# Swapping residues at a nanobody interface around a lone strand arginine

An arginine stands out on this target. It sits in a strand, positively charged, with an acidic aspartate just before it and a greasy isoleucine and valine just after. A binder that settles here has to answer charge and grease within a few residues of each other.

The target is a Tat pathway signal sequence domain protein, and the chain shown may be one domain of it. The binder is a nanobody, a single antibody domain that reaches its target mostly through three loops, CDR1 to CDR3. Structures and outcomes here are all computed, and no experiment has confirmed any of them.

Target sequence: MKNALAIIFALCCASPAIAQDTPVAPENAAAFTLELNALHPAAAGCRVTFLATNELGSQLDRASVEMALFDSAGTIDRIVTLDFRALSQGKTKVLQFELAGLDCDNVGRVLINDITACEGPDLVATACLAGLVTTTRSDIAFGA

Starting nanobody: EVQLVESGGGLVQAGGSLRLSCVASGITFGDSETAWYRQPPGNERDWVATIAYSITKYADSVKGRFTVSRDNAKNTLYLQMNSLEPEDTATYYCWDQFRDIWGQGTLVTVSS

This is the structural model for those sequences.
């Protein structure tokens, strides 16, 4: 005589496992790093060495940077645009630039005055400035 | 093809004047650093004058006698050379810093 007790089997609904991304470390901000590495006297001026590192997350097909150089008294010496050319993601490149008639010992500051090109297939034009990191291995102040 | 072409060299008497020109093709000078160098016979190439943006600079040996200028409408760098001396005898070269390119040179001979 009568009464079915329904045994409710609790089906464990396995939620589809969304693979957790790796724990988010503090996000490595996209970076375009310029290091003022050295100034060396050359016969007809000053040879300036930079290291450039592309950590913007994409190919950099061209970067160019307008720099203002100041003498040791703080007076403008010149404004030049330097071509850092192409730089693959994750690459560090050494670039040397000759500056005509410049006494290396009379350079007091190098200012990044503008980013005049920041070109790559997946880069917005502002990416190089937004990611700009500067450092110097010299006694000369270097930065934006 | 990117090229710098100098002209205006020649033979001139001491005390005379010459104007050198450097025409760029395949690039635009704009406000970038451009310079004149010279190589005296049997000597190293020496810096003469620079223009970058609106700032001009001169080697001490030419200051007051030479004037560098640039006409961006003509994409041309100039060197006005006055009061020429025999020591100014050299091949004169145009240089563009941004692309690190040189012209072929133009010979200036200053006779006494």

Numbering runs sequentially along each chain, so it differs from standard antibody schemes. The arginine is Arg78 of the target, between Asp77 and Ile79. Each mutant below carries one swap, made on the working design, which is the best design so far.

## Lys57 to Arg

Lys57 of the binder sits in CDR2, where it packs against the target's Asp77 and forms a salt bridge with it. The swap keeps the positive charge but brings a larger, flatter head group.

Provided Lys57 to Arg is present, the binder's hold on the target is predicted to loosen by a wide margin. The working design stays as it was. The model finds no placement it can trust for this mutant, so there are no new contacts to read. Charge alone evidently doesn't settle the matter; the different size and shape of arginine may be the problem.

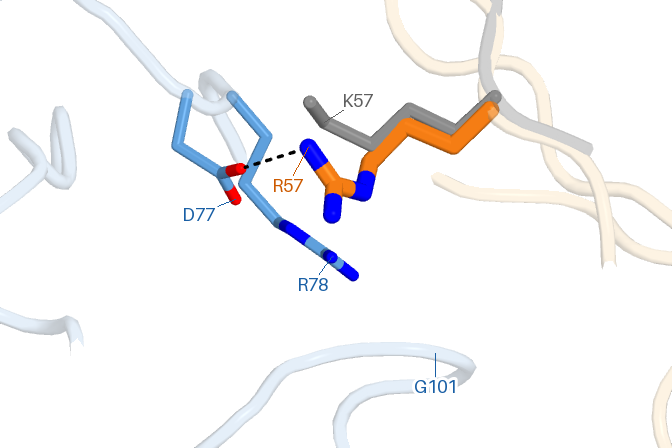
Close-up of Lys57 to Arg near target residues Asp77, Arg78 and Gly101, with the old side chain in gray, the new one in orange and the target's residues in blue. Each close-up shows one of several predicted models, with close polar atoms joined by dashes; the description keeps to bonds found in a majority of the models.

## Glu33 to Val

Glu33, in CDR1, is the binder's answer to Arg78. It forms a salt bridge with that arginine, packs on the target's Val80 and hydrogen-bonds to the backbone of Ala100. The swap puts a short, uncharged side chain in its place.

Introduced into the binder, Glu33 to Val gives a predicted affinity that is severely compromised, and the working design is unchanged. Again the modelled complex is too uncertain to describe. The likely reason is that valine can neither pair with a positive charge nor make a side-chain hydrogen bond.

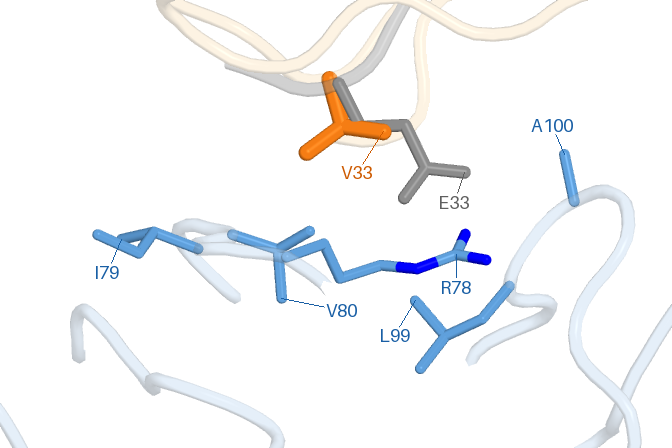
Close-up of Glu33 to Val, laid onto the earlier design's pose, near target residues Arg78, Ile79, Val80, Leu99 and Ala100.

## Phe98 to Ile

Phe98 lies in CDR3, with its ring against the target's Ser64, Thr81, Leu82 and Asp83. The swap keeps the side chain greasy but makes it smaller and removes the ring.

The thing to know about Phe98 to Ile is that it is predicted to weaken the interaction with the target, and heavily. The working design keeps its phenylalanine. No reliable pose emerges. Isoleucine probably covers less of this mixed surface, and it offers no polar group in exchange.

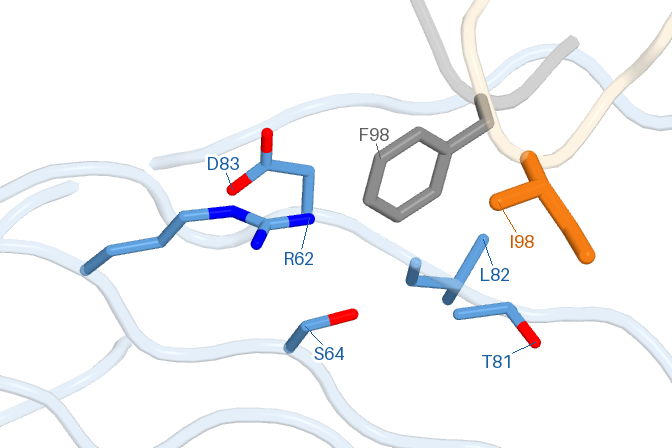
Close-up of Phe98 to Ile near target residues Arg62, Ser64, Thr81, Leu82 and Asp83.

## Gln97 to Trp

Next door in CDR3, Gln97 makes only light contact with the target, grazing Val80, Thr81, Leu82, Phe97, Glu98 and Leu99. The swap replaces it with the bulkiest side chain available.

Provided Gln97 to Trp is present, the binder's hold is expected to loosen greatly, so the swap is not carried forward. The model cannot place this mutant with confidence. A glutamine so closely surrounded may leave little room for a large double ring.

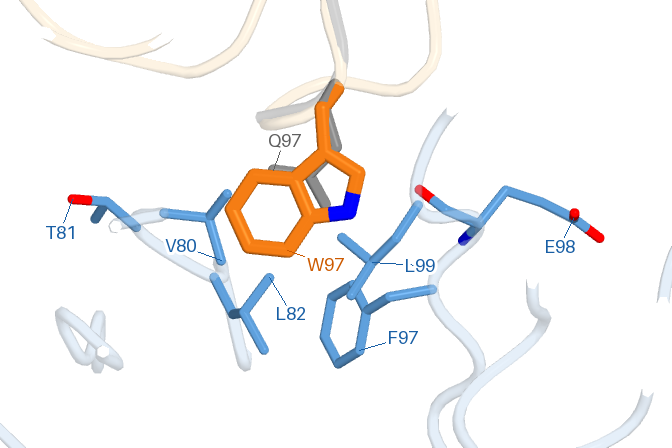
Close-up of Gln97 to Trp, laid onto the earlier design's pose, near target residues Val80, Thr81, Leu82, Phe97, Glu98 and Leu99.

## Thr34 to Asn

Thr34 is in CDR1, beside Glu33, but makes no lasting contact with the target. The swap exchanges one polar side chain for another, with an amide in place of the hydroxyl.

Introduced into the binder, Thr34 to Asn gives a predicted affinity that is improved, by a clear but not dramatic step. The mutant becomes the working design. Asn34 makes no steady contact with the target either, so the contacts don't explain the gain. An effect within the binder itself is possible, but nothing here shows one.

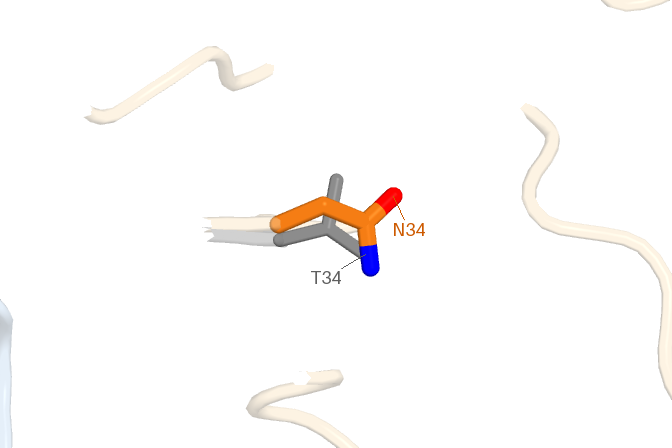
Close-up of Thr34 to Asn, with no target residue close enough to be drawn.

## Ala52 to Ser

Ala52, in CDR2, only brushes the target's Ile79. The swap adds a single hydroxyl and very little bulk.

The thing to know about Ala52 to Ser is that it is predicted to strengthen the interaction with the target, and by a large amount. Ser52 enters the working design. Its side chain now hydrogen-bonds to the backbone of Ile79, and the binder's Ile55 gains packing on Arg78. The new hydrogen bond is the plainest candidate for the improvement, since alanine's side chain cannot make one.

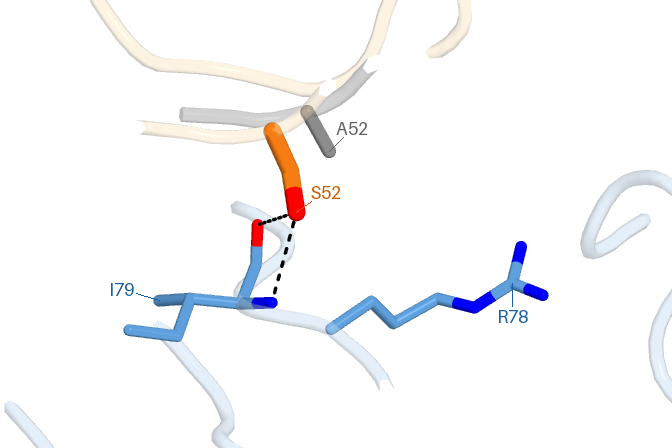
Close-up of Ala52 to Ser near target residues Arg78 and Ile79.

## Phe98 to Arg

Back in CDR3, Phe98 of the working design packs on the target's Arg62, Ser64, Thr81, Leu82 and Asp83. This swap trades the ring for a long, positively charged side chain, close to one target residue of like charge and one of opposite charge.

Provided Phe98 to Arg is present, the binder's hold on the target is predicted to tighten, clearly though not hugely. Arg98 joins the working design. It forms a salt bridge with Asp83, hydrogen-bonds to Ser64 and packs on Thr81 and Asp83, while sitting near the like charge of Arg62. Beside it, Gln97 gains a hydrogen bond to the backbone of Glu98 and gives up its packing on Val80. The bonds to Asp83 and Ser64 probably outweigh the repulsion from Arg62.

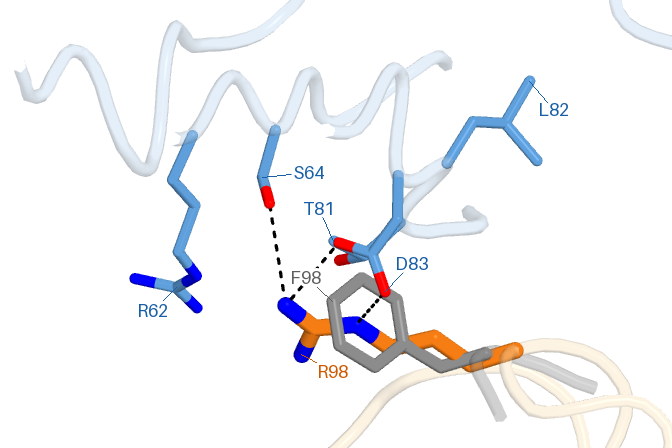
Close-up of Phe98 to Arg near target residues Arg62, Ser64, Thr81, Leu82 and Asp83.

## Thr50 to Ile

Thr50, at the start of the CDR2 region, lightly touches the target's Arg78 and Ala100. The swap removes a hydroxyl and adds greasy bulk.

Introduced into the binder, Thr50 to Ile gives a predicted affinity that is badly compromised, and the working design keeps Thr50. Ile50 does pack on Ala100, but three neighbors lose packing: Trp47 on Ala100, Tyr53 on Glu66 and Ile55 on Ile79. The added bulk may crowd the surrounding side chains out of place.

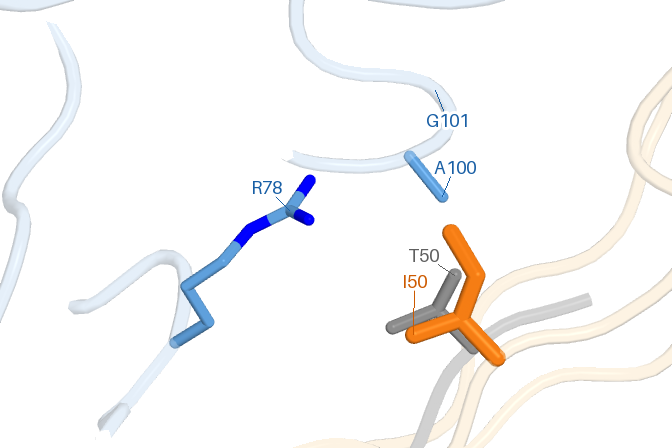
Close-up of Thr50 to Ile near target residues Arg78, Ala100 and Gly101.

## Ile55 to Thr

Ile55, in CDR2, packs on the target's Ile76, Arg78 and Ile79. The swap gives a smaller side chain with a hydroxyl.

The thing to know about Ile55 to Thr is that it is predicted to weaken the interaction with the target substantially. Ile55 stays. Thr55 hydrogen-bonds to the backbone of Ile76, but its packing is gone and the whole pose shifts. Ser32 and Glu33 lose their side-chain hydrogen bonds to the backbones of Thr81 and Ala100, and Tyr37 no longer packs on Ala100. Some contacts appear elsewhere, including Ser52 on Arg78 and Tyr53 on Ile76. One new hydrogen bond seems a poor trade for the lost greasy surface.

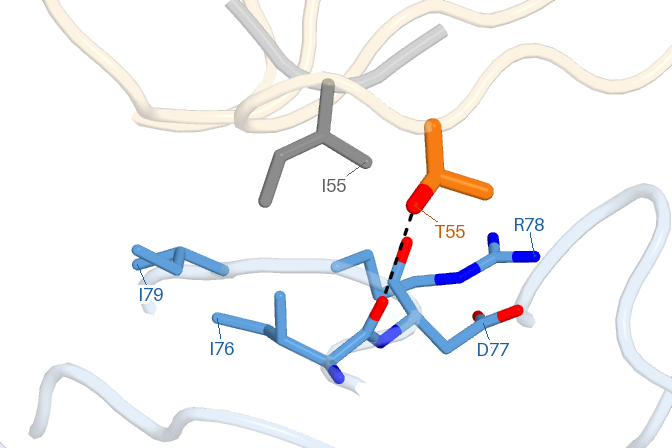
Close-up of Ile55 to Thr near target residues Ile76, Asp77, Arg78 and Ile79.

## Glu33 to Asp

Glu33 still forms its salt bridge with Arg78 and its hydrogen bond to the backbone of Ala100, and now packs on both Arg78 and Val80. The swap keeps the negative charge on a side chain one carbon shorter.

Provided Glu33 to Asp is present, the binder's hold is predicted to loosen by a wide margin, and the working design stands. The model offers no dependable pose. Aspartate has the right charge, so the shorter reach is the likely fault.

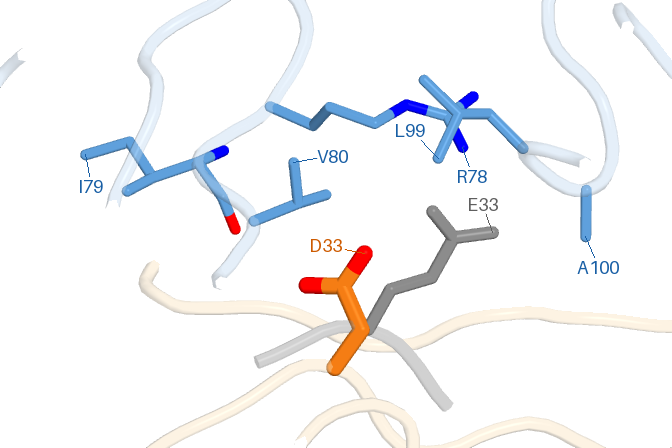
Close-up of Glu33 to Asp near target residues Arg78, Ile79, Val80, Leu99 and Ala100.

## Ile55 to Leu

Ile55 packs on Ile76, Arg78 and Ile79, as before. Leucine has the same atoms in a different branching pattern, so this swap tests shape almost alone.

Introduced into the binder, Ile55 to Leu gives a predicted affinity that is compromised, plainly but less severely than in many of the mutants above. It is not carried forward. Leu55 packs on the same three target residues, so the contacts don't explain the loss. A slightly poorer fit is possible.

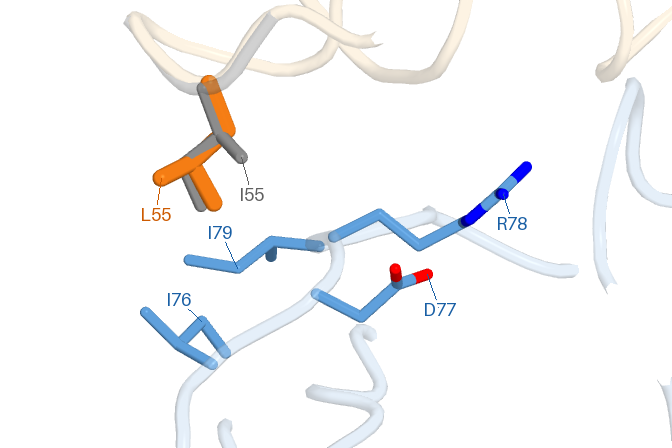
Close-up of Ile55 to Leu near target residues Ile76, Asp77, Arg78 and Ile79.

## Ser32 to Tyr

Ser32, in CDR1, hydrogen-bonds through its side chain to the backbone of the target's Thr81. The swap keeps a hydroxyl but sets it at the far end of a large ring.

The thing to know about Ser32 to Tyr is that it is predicted to weaken the interaction with the target by a large amount. Ser32 remains. Tyr32 packs on Thr81 without the hydrogen bond. Elsewhere Ile55 loses its packing on Ile79, Gln97 its hydrogen bond to Glu98 and Arg98 its packing on Thr81, while Thr50 gains packing on Ala100. The ring is probably too big for a spot that suits serine.

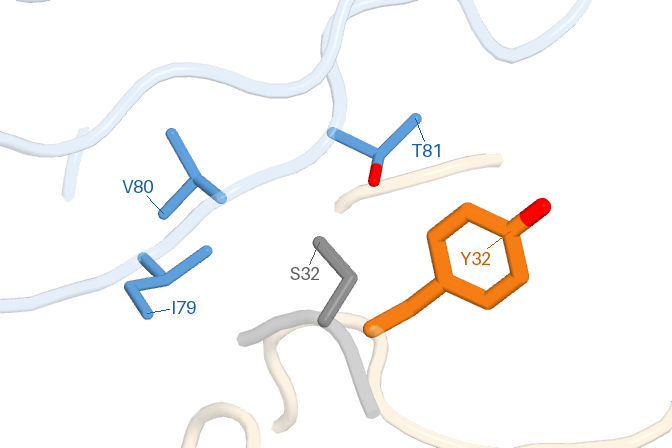
Close-up of Ser32 to Tyr near target residues Ile79, Val80 and Thr81.

## Ser32 to Glu

The same serine, with the same hydrogen bond to Thr81's backbone, now gives way to a longer, negatively charged side chain.

Provided Ser32 to Glu is present, the binder's hold is expected to loosen greatly, and the working design is unchanged. Glu32 merely grazes Ile79 and Thr81. Glu33 loses its hydrogen bond to Ala100's backbone, Tyr37 its packing on Ala100 and Tyr53 its hydrogen bond to Glu66, while Lys57 ends up near the like charge of Arg78. As with tyrosine, the extra size likely costs the short, direct contact that serine makes.

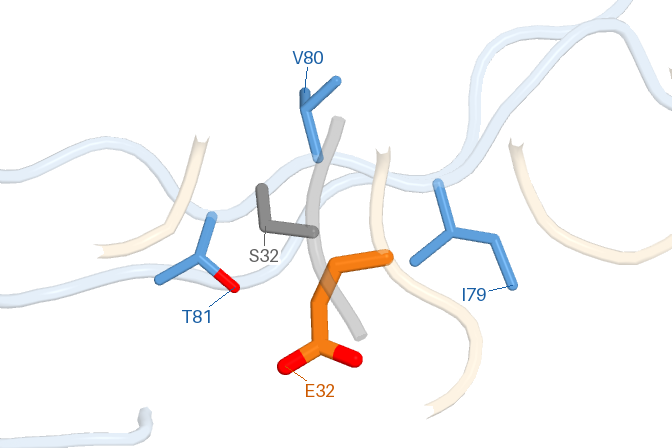
Close-up of Ser32 to Glu near target residues Ile79, Val80 and Thr81.

## Ser52 to Arg

Ser52, with its side-chain hydrogen bond to the backbone of Ile79, is replaced by a long, charged residue.

Introduced into the binder, Ser52 to Arg gives a predicted affinity that is severely compromised. Ser52 is kept. No pose is firm enough to read, but arginine's length and bulk are the probable obstacle where a small side chain fits.

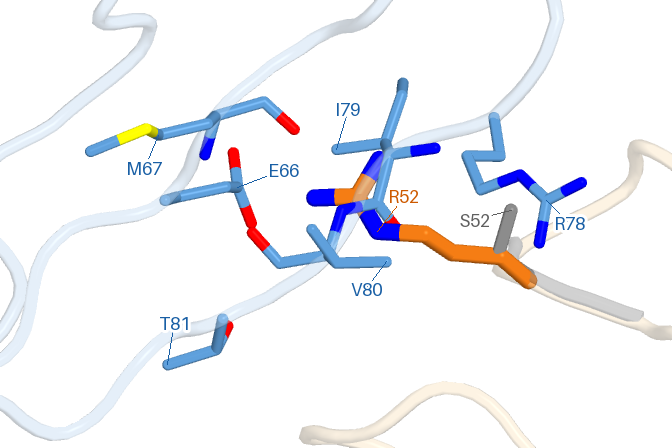
Close-up of Ser52 to Arg, laid onto the earlier design's pose, near target residues Glu66, Met67, Arg78, Ile79, Val80 and Thr81.

## Glu33 to Pro

Glu33 and its contacts with Arg78, Val80 and Ala100 come up once more. Proline has no charge, and its ring restrains the binder's own backbone.

The thing to know about Glu33 to Pro is that it is predicted to weaken the interaction with the target heavily, so the working design stays put. The modelled placement is again unreliable. Losing the partner for Arg78 is reason enough, and proline's rigidity may add to it.

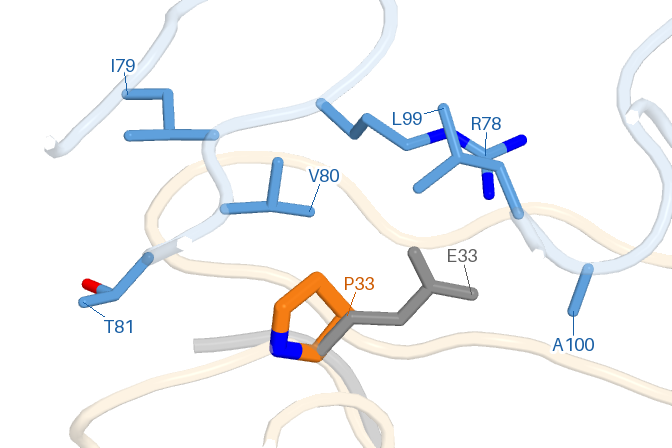
Close-up of Glu33 to Pro, laid onto the earlier design's pose, near target residues Arg78, Ile79, Val80, Thr81, Leu99 and Ala100.

## Tyr53 to Arg

Tyr53, in CDR2, hydrogen-bonds to the target's Glu66 and packs on both Glu66 and Ile79. The swap offers that glutamate a full positive charge.

Provided Tyr53 to Arg is present, the binder's hold is predicted to loosen by a wide margin, and Tyr53 stays. Arg53 does form a salt bridge with Glu66 and still packs on Ile79. However, Gln97 loses its hydrogen bond to Glu98's backbone, and Arg98 its packing on Thr81 and Asp83. The new charge pair apparently doesn't make up for losing the aromatic ring and the CDR3 contacts.

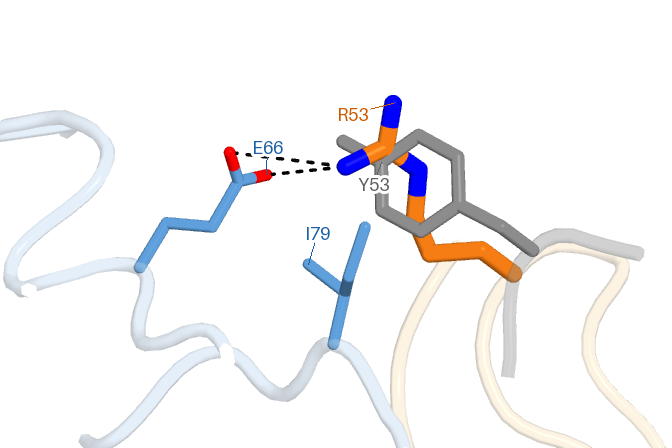
Close-up of Tyr53 to Arg near target residues Glu66 and Ile79.

## Arg98 to Lys

Arg98 holds its salt bridge with Asp83, its hydrogen bond to Ser64 and its packing on Thr81 and Asp83, all close to Arg62. Lysine keeps the charge but has a simpler head group.

Introduced into the binder, Arg98 to Lys gives a predicted affinity that is badly compromised, and the working design keeps arginine. Of the contacts at this position, only the unfavorable closeness to Arg62 remains, and Gln97 also loses its hydrogen bond to Glu98. Arginine can make several hydrogen bonds at once through its broad head group, which may be what lysine fails to replace.

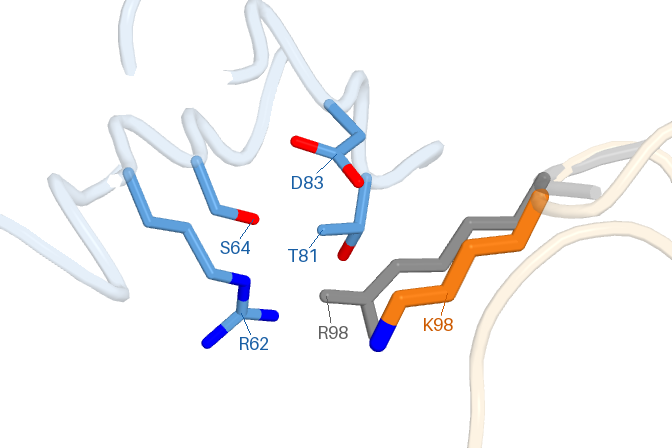
Close-up of Arg98 to Lys near target residues Arg62, Ser64, Thr81 and Asp83.

## Gln97 to Ile

Gln97 now hydrogen-bonds to the backbone of Glu98 and packs on Leu99. The swap keeps a medium-sized side chain but removes its polar amide.

The thing to know about Gln97 to Ile is that it is predicted to weaken the interaction with the target by a large amount. The working design keeps Gln97. No trustworthy pose results. Isoleucine's side chain cannot form the hydrogen bond, which is the likely cost.

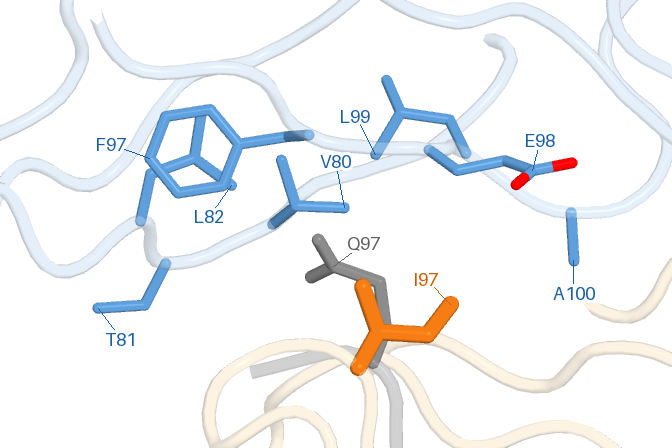
Close-up of Gln97 to Ile near target residues Val80, Thr81, Leu82, Phe97, Glu98, Leu99 and Ala100.

## The design that stands

The overall best is the working design with three swaps from the start: Thr34 to Asn, Ala52 to Ser and Phe98 to Arg. Its predicted affinity is far better than that of the starting nanobody, and its modelled interface is confident.

Final nanobody: EVQLVESGGGLVQAGGSLRLSCVASGITFGDSENAWYRQPPGNERDWVATISYSITKYADSVKGRFTVSRDNAKNTLYLQMNSLEPEDTATYYCWDQRRDIWGQGTLVTVSS

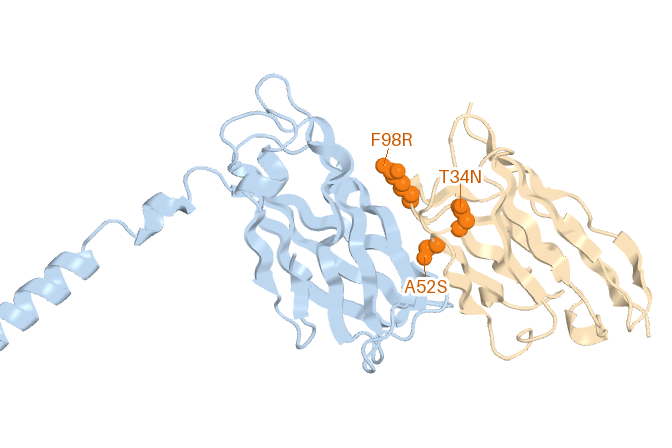
The whole final complex, with the target in pale blue, the binder in pale orange and the side chains that differ from the start as orange spheres.

## What this target wants from a binder

The predictions favor a binder that meets Arg78 with a glutamate at position 33. Valine, proline and even the shorter aspartate all fare far worse, so both charge and length seem to matter. On the other side of the site, Asp77 is best met by Lys57, and Asp83 and Ser64 by Arg98. Lysine and arginine are not interchangeable at either position.

Along the strand, small polar side chains do well where they reach the target's backbone: Ser32 at Thr81 and Ser52 at Ile79. Larger replacements at both are predicted to cost a great deal. Gln97 should stay too, since neither a bulky ring nor a greasy side chain replaces it.

Position 55 calls for a greasy side chain, with isoleucine ahead of leucine and well ahead of threonine. Tyr53 is favored over arginine despite the nearby Glu66, and Thr50 over the bulkier isoleucine. Asn34 helps for reasons the contacts don't reveal. Tyr37, Trp47 and Trp95 also pack on the target, around Ala44, Glu98, Ala100 and Gly101, but no swap tests them.

What to avoid, then, is added bulk beside the strand, and any trade that wins one new contact while disturbing its neighbors.